# Side-chain replacements in a nanobody against Rpo11

The target was archaeal DNA-directed RNA polymerase subunit Rpo11.

Target sequence: MPEMELRPISVTDNELEVEVIGENETILNPLKVRLLLDDDVELAEYIIEHPFLSNPKIFMRTRKGDATKALTRALKALQKEYKDFEKAFEDAVPTEQKE

Starting nanobody, numbered sequentially along the chain: QVQLVESGGGLVQAGGSLRLSCAASGNIFSFKIMGWYRQTPGSQRELVATIVRSPGGSAGNTNYVDSVKGRFTISGDNAKNTVYLQMSSLKPEDTAVYYCNLVNLGISAGFDDEYWGQGTQVTVSS

Computed backbone of the complex, before any changes:
């Protein structure tokens, strides 16, 4: 089961709004940072309107190119970091104690 | 692990039609983007079409490269974890290996973010 899923709310050629489901405090801001590092991304922001009643939402807009491809690139980068972190954690902790 | 299996390629005359299928199996996220890319020898894979997949959503949002708009249609069947590319009015320049692609919308330990099929050849003769 994924630690975080992104549920599409609205998708156009250059705009994307997604709902964030699951663990989001450690991933949400890094995802925003990764999106803004992409030269194609004009705007990226997240909103946490009701921390106890609703999931956060991410809105992004590209100045050119497909918004979903820009999101994909950011997710690839985060997935790699997440895998690298987990590997470092596993190397530092005996096997019978992990998870 | 996720596996993608393409089918439906072949030889067809210009103006003809083909329907490609891509069946996904394994541990698949509920929310994902599936699509088709194509590649000729010596070139990069290029996007053909994508479709956003979600279990309870509306018809998935689609995107097409300009050169196939009006001729190709991507669709999906969530029950079978399958996407289709209906190709009509085929041209010799559509000749390529077509690859299925799946991108998980999410982060998870132990899984990759992106998967590719082995490809299916489409050849359009003049």

All structures and binding effects here were computed, and confirming them would take experiments.

## F31Y, L105Y and G106E

In the parent, the design to beat, F31 of CDR1 lay against target residues E5 to P8 and I21. In CDR3, L105 shared a backbone hydrogen bond with target L6, and G106 grazed that strand. The mutant scored below the parent. It could not be placed reliably, leaving the cause unclear.

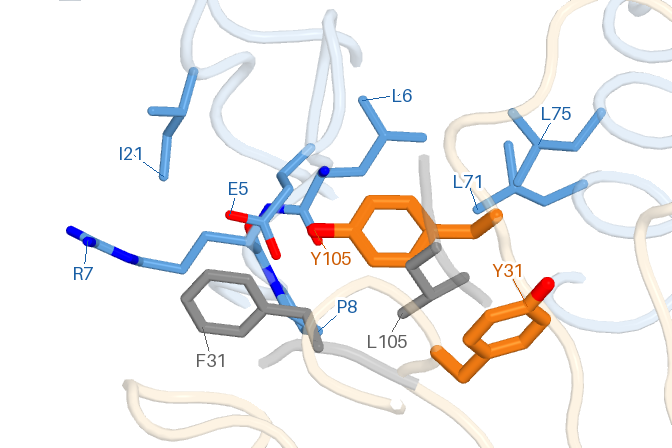
L105Y and F31Y near target E5 to P8, with old side chains gray, new ones orange and target residues blue. In every panel, a dashed line is a polar contact in that particular model; the text goes by what most predictions agree on, which may be fewer bonds.

## F31Y and D112G

The same replacement of F31, over the target strand, was paired with removal of D112's salt bridge to target K83. The calculation strongly disfavored this mutant. No dependable structure emerged to show why.

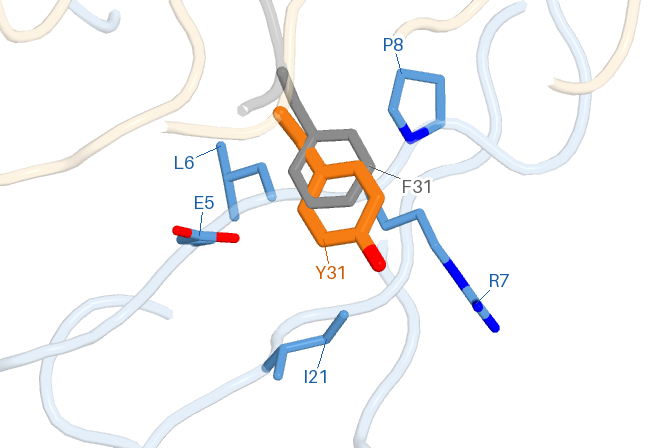
F31Y beside target E5 to P8 and I21.

## R53I and D112G

R53 in CDR2 had no lasting target contact, while D112 paired with target K83. This mutant scored above the parent and took its place. The binder shifted: G112 skimmed the target helix, I33 reached target P8, and Y37 hydrogen-bonded to target D66. Glycine's flexibility may have let CDR3 resettle, though neither replacement was tested alone.

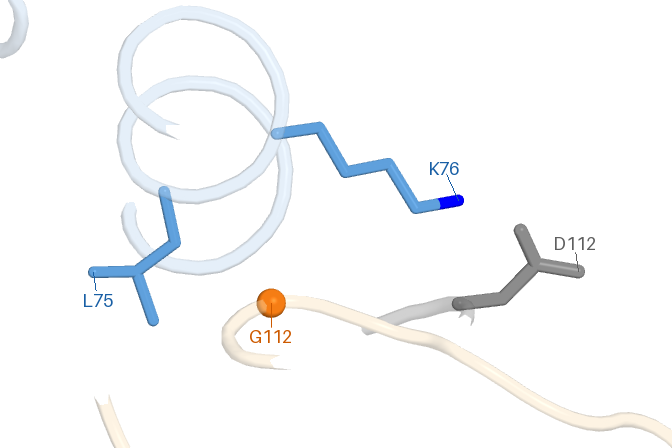
D112G near target L75 and K76.

## L105N and I107V

L105 and I107 made backbone hydrogen bonds to target L6 and M4, respectively. By the model, the mutant was less likely to bind. It sat differently, with N105 against target I47 and V107 against target E49. Losing hydrophobic surface may have loosened CDR3 from its original site.

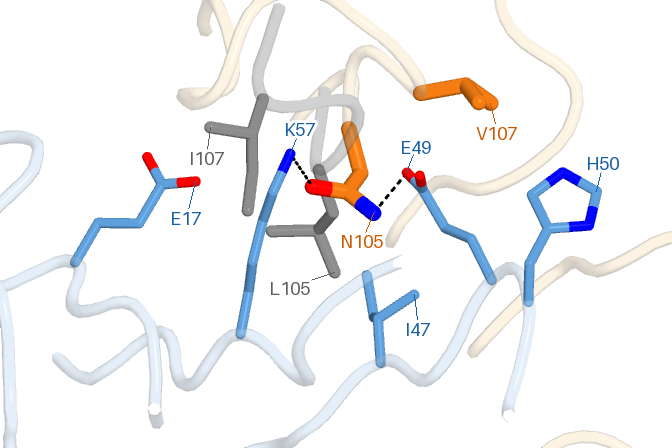
L105N and I107V near target I47 and E49.

## S30L and L105Y

S30 brushed target P2 and E5, and L105 nestled against target L6 and P8. The pair scored far below the parent, with no trustworthy placement. Both mutants carrying L105Y had lost ground, suggesting that tyrosine was too bulky there.

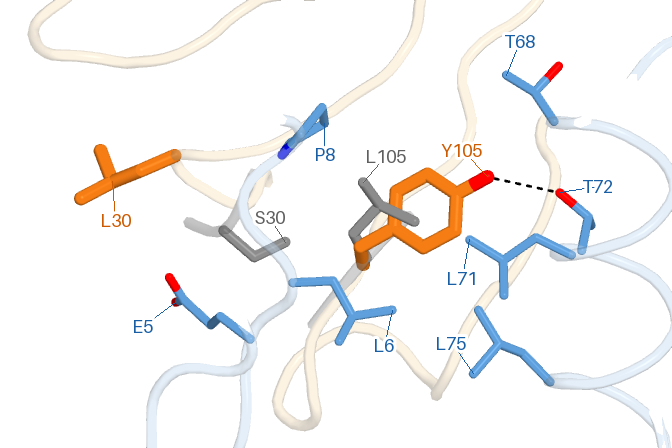
L105Y and S30L with target E5, L6, P8 and L71.

## F29L and I107P

F29 lightly touched target P2, while I107 lay along target M4 to L6, bonded to the M4 backbone. The mutant scored about level with the parent, which was kept. Proline cannot donate a backbone hydrogen bond, and P107 made only faint contact. However, binder S108 took over the bond to target M4, possibly compensating.

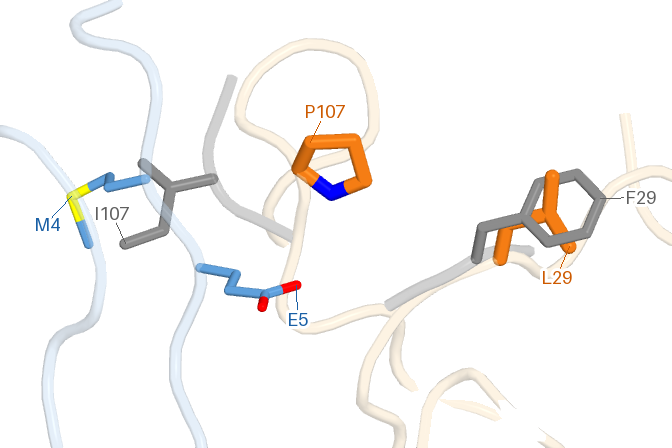
I107P and F29L with target M4 and E5.

## F31L, V103E and D113N

F31 covered target E5 to P8, while V103 and D113 grazed the target helix near T72 and K76, respectively. This combination was heavily disfavored by the calculation and gave no reliable complex. Losing the aromatic ring or partly burying a charge could have been responsible.

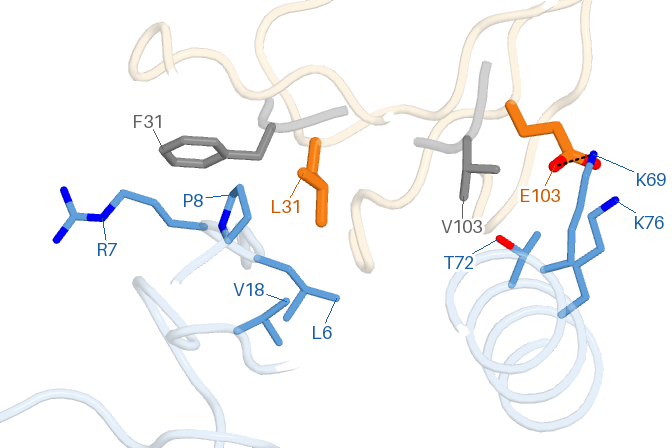
F31L and V103E with target L6 to P8, K69 and T72.

## F31Q, P55L and F111Y

F31 rested on the target strand, P55 skimmed target E5, and F111 leaned on target L75, L78 and Q79. The model rated the mutant much less likely to bind and could not position it confidently. Added polarity at two packing positions was one plausible cause.

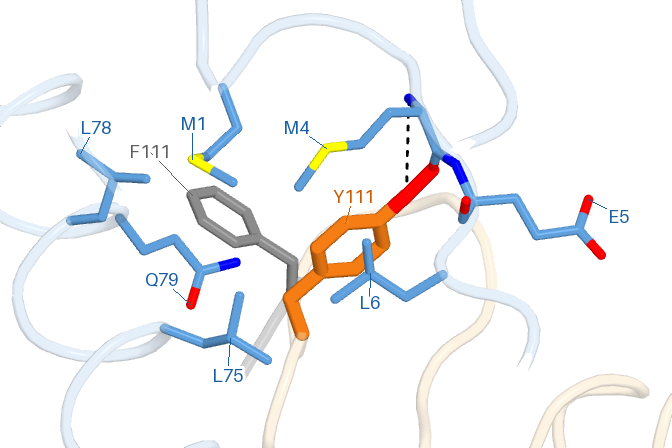
F111Y among target M4, L75, L78 and Q79.

## F31L, T50V and N101W

Besides F31 on the target strand, this mutant altered T50, which brushed target V11, and N101, which hydrogen-bonded to target K69. It scored far below the parent. Its geometry was uncertain, but tryptophan lacks asparagine's side-chain oxygen and probably could not keep that bond.

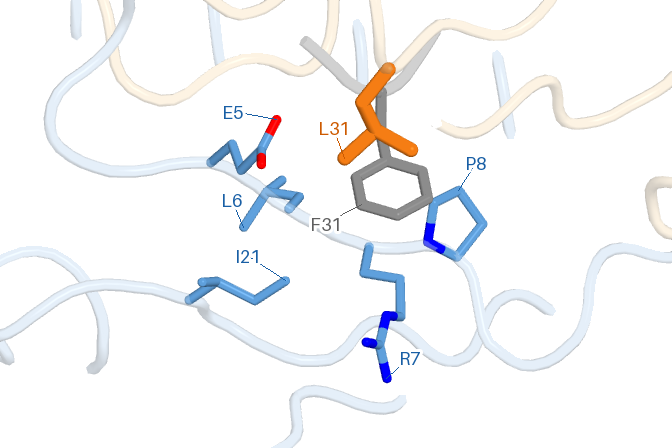
F31L beside target E5 to P8 and I21.

## F29I, P55K and G106A

F29, P55 and G106 had only glancing contacts within target P2 to E5. The calculation strongly disfavored the mutant and found no convincing arrangement. Such light contacts did not explain the drop, although replacing proline and glycine may have reshaped the loops.

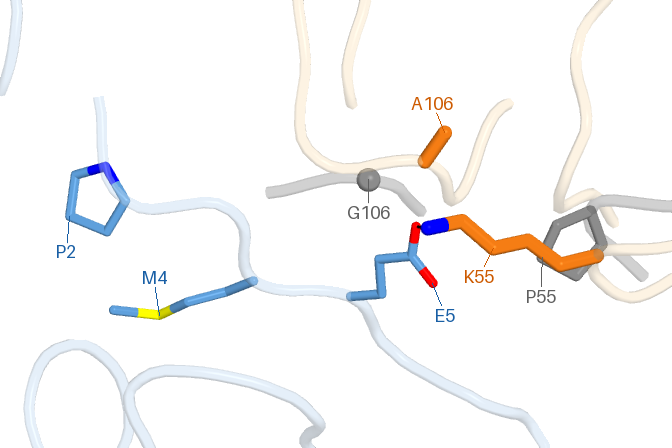
P55K and G106A near target P2, M4 and E5.

## I33F, P55K and I107S

I33 sat against target P8 and T68, P55 grazed target E5, and I107 followed target M4 to L6. Binding became much less likely, by the model. With no credible structure, crowding by the larger F33 remained only a guess.

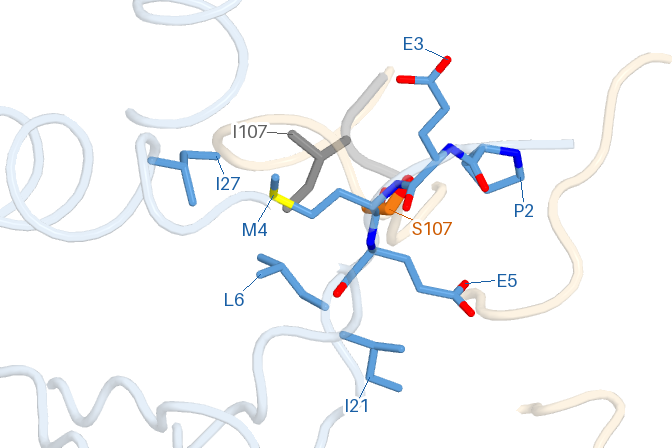
I107S beside target P2 to L6.

## I107L, A109I and F111K

I107 lined target M4 to L6, A109 had no stable partner, and F111 met target L75, L78 and Q79. The mutant scored well below the parent, a large drop, and its placement was unresolved. A charged lysine probably suited that leucine patch poorly, though the other replacements may have contributed.

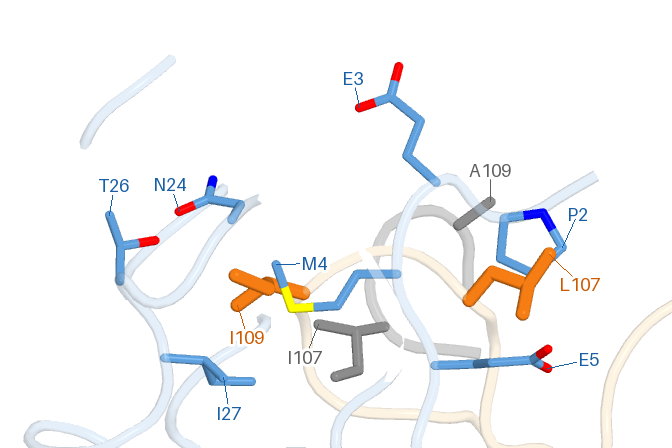
I107L and A109I near target P2 to E5 and I27.

## K32G, G57N and E114D

K32 and G57 made no persistent target contacts, whereas E114 formed a salt bridge with target K69 and touched target T72. The calculation favored this mutant, which became the parent.

The shorter D114 kept both contacts, and G32 brushed target P8. Binder F31, I33 and F111 gained packing against target I21, V11 and M1, respectively, although some hydrogen bonds were lost. Better seating of these hydrophobic groups may have helped, but no single replacement could be credited.

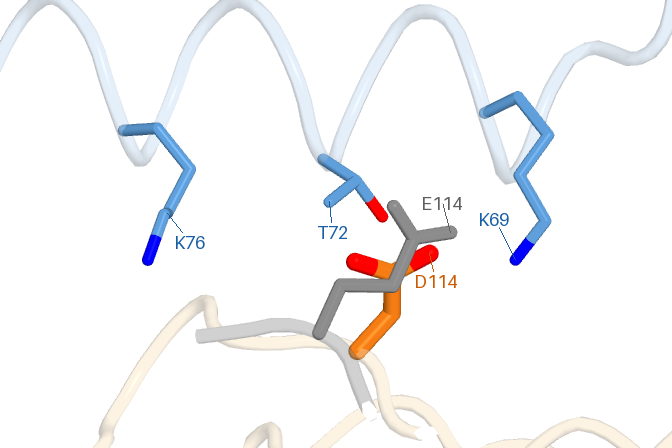
E114D with target K69, T72 and K76.

## L105P and D113E

L105 was bonded backbone to backbone with target L6, and D113 formed a salt bridge with target K76. The mutant was far less likely to bind, by the model, and had no well-defined position. Glutamate preserved the charge, so proline disrupting the backbone pairing seemed the likelier cause.

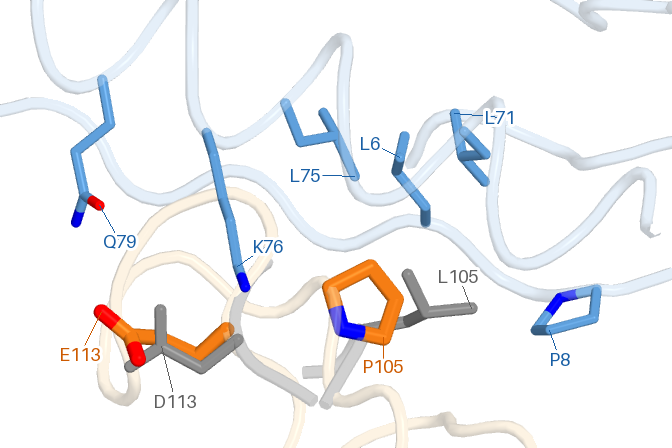
L105P and D113E with target L6, P8 and K76.

## F31Y, P55S and S58Y

F31 spanned target E5 to P8 and I21, while P55 and S58 had no regular contact with the target. Scoring above the parent, this mutant was carried forward.

Y31 kept the same packing partners, and S55 and Y58 stayed off the interface, so contacts did not explain the gain. F31Y had earlier appeared in two disfavored mutants, a reminder that a combination's outcome need not apply to each member.

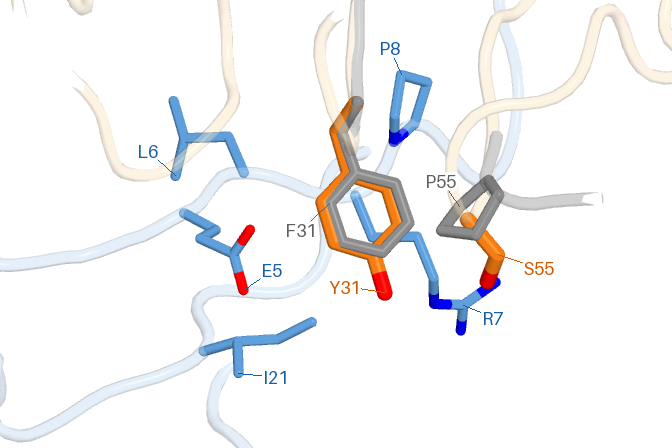
F31Y and P55S with target E5 to P8 and I21.

## S30T and G112L

S30 hydrogen-bonded to target E5, and G112 skirted target T72, L75 and K76. The calculation disfavored the mutant by a wide margin. T30 lost the hydrogen bond, L112 pressed against target K76, and binder I107 lost its hold on target E5. Extra bulk at either small residue may have displaced the loops.

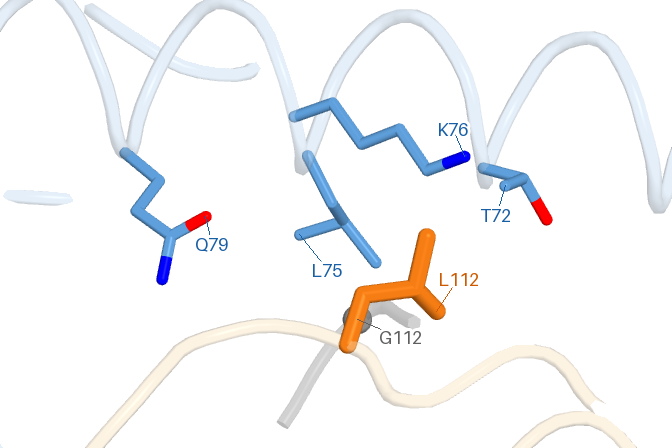
G112L beside target T72, L75, K76 and Q79.

## I33V, T50Y and N101G

I33 contacted target P8 and V11, T50 grazed that same valine, and N101 bonded to target K69. This mutant scored far below the parent, without a dependable binding geometry. Trimming two contacting side chains may have cost packing and a hydrogen bond, and Y50 may have lacked room.

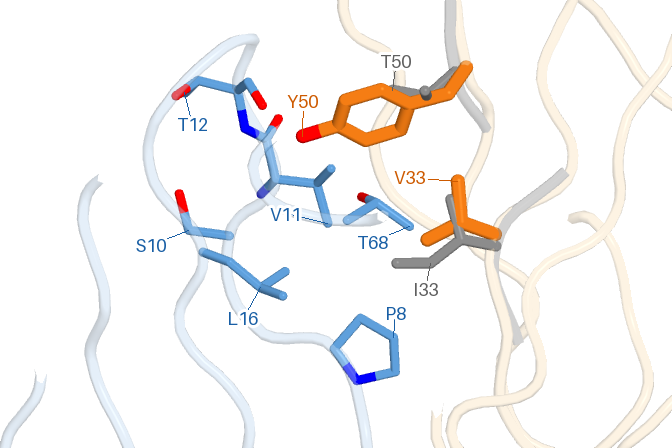
T50Y and I33V near target P8, V11 and T68.

## I107Y and F111Y

I107 lay against target E3 and E5, and F111 sat among target M1, M4, L6 and L75. The model judged the mutant less likely to bind. Y107 contacted target M4 and E5, while Y111 hydrogen-bonded to the target M4 backbone but left both leucines. The new bond perhaps failed to repay the lost hydrophobic packing.

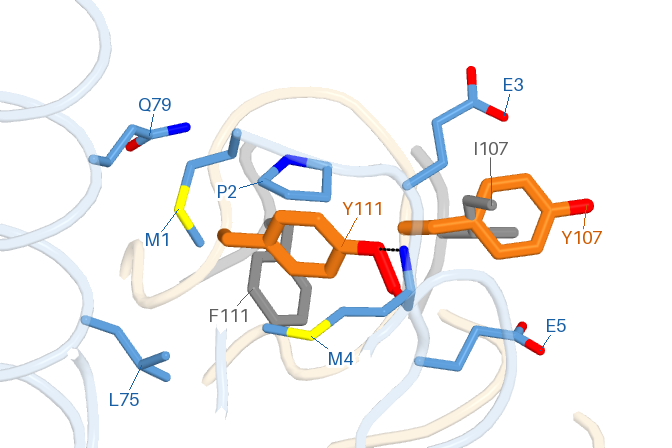
F111Y and I107Y with target M1 to E5 and L75.

## The resulting design and the target's preferences

The best design carried F31Y, K32G, R53I, P55S, G57N, S58Y, D112G and E114D. It scored far above the starting nanobody, and its interface was predicted with moderate confidence.

Final sequence: QVQLVESGGGLVQAGGSLRLSCAASGNIFSYGIMGWYRQTPGSQRELVATIVISSGNYAGNTNYVDSVKGRFTISGDNAKNTVYLQMSSLKPEDTAVYYCNLVNLGISAGFGDDYWGQGTQVTVSS

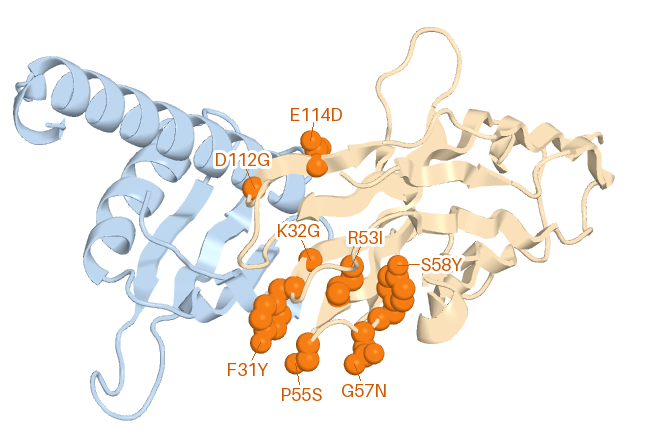
The final complex, with the target pale blue, the binder pale orange and replaced side chains as orange spheres.

Along the target's N-terminal strand, the predictions favored a binder with an aromatic ring at position 31, isoleucine at 33 and leucine at 105, whose backbone paired with target L6. They also favored phenylalanine at 111, against the target's methionines and leucines. Position 107 remained isoleucine, though a mutant with proline was tolerated.

Around this packing, the preferred polar contacts joined binder S30, Y37 and N101 to target E5, D66 and K69, respectively, with an acidic residue at 114 facing target K69 and K76. Glycine at 112 accompanied every improvement.

The calculation disfavored mutants that removed the ring at 31, put polar groups at 111, replaced I33, N101 or L105, or enlarged S30, G106 or G112. Because replacements always came in groups, these preferences remained inferences about each position.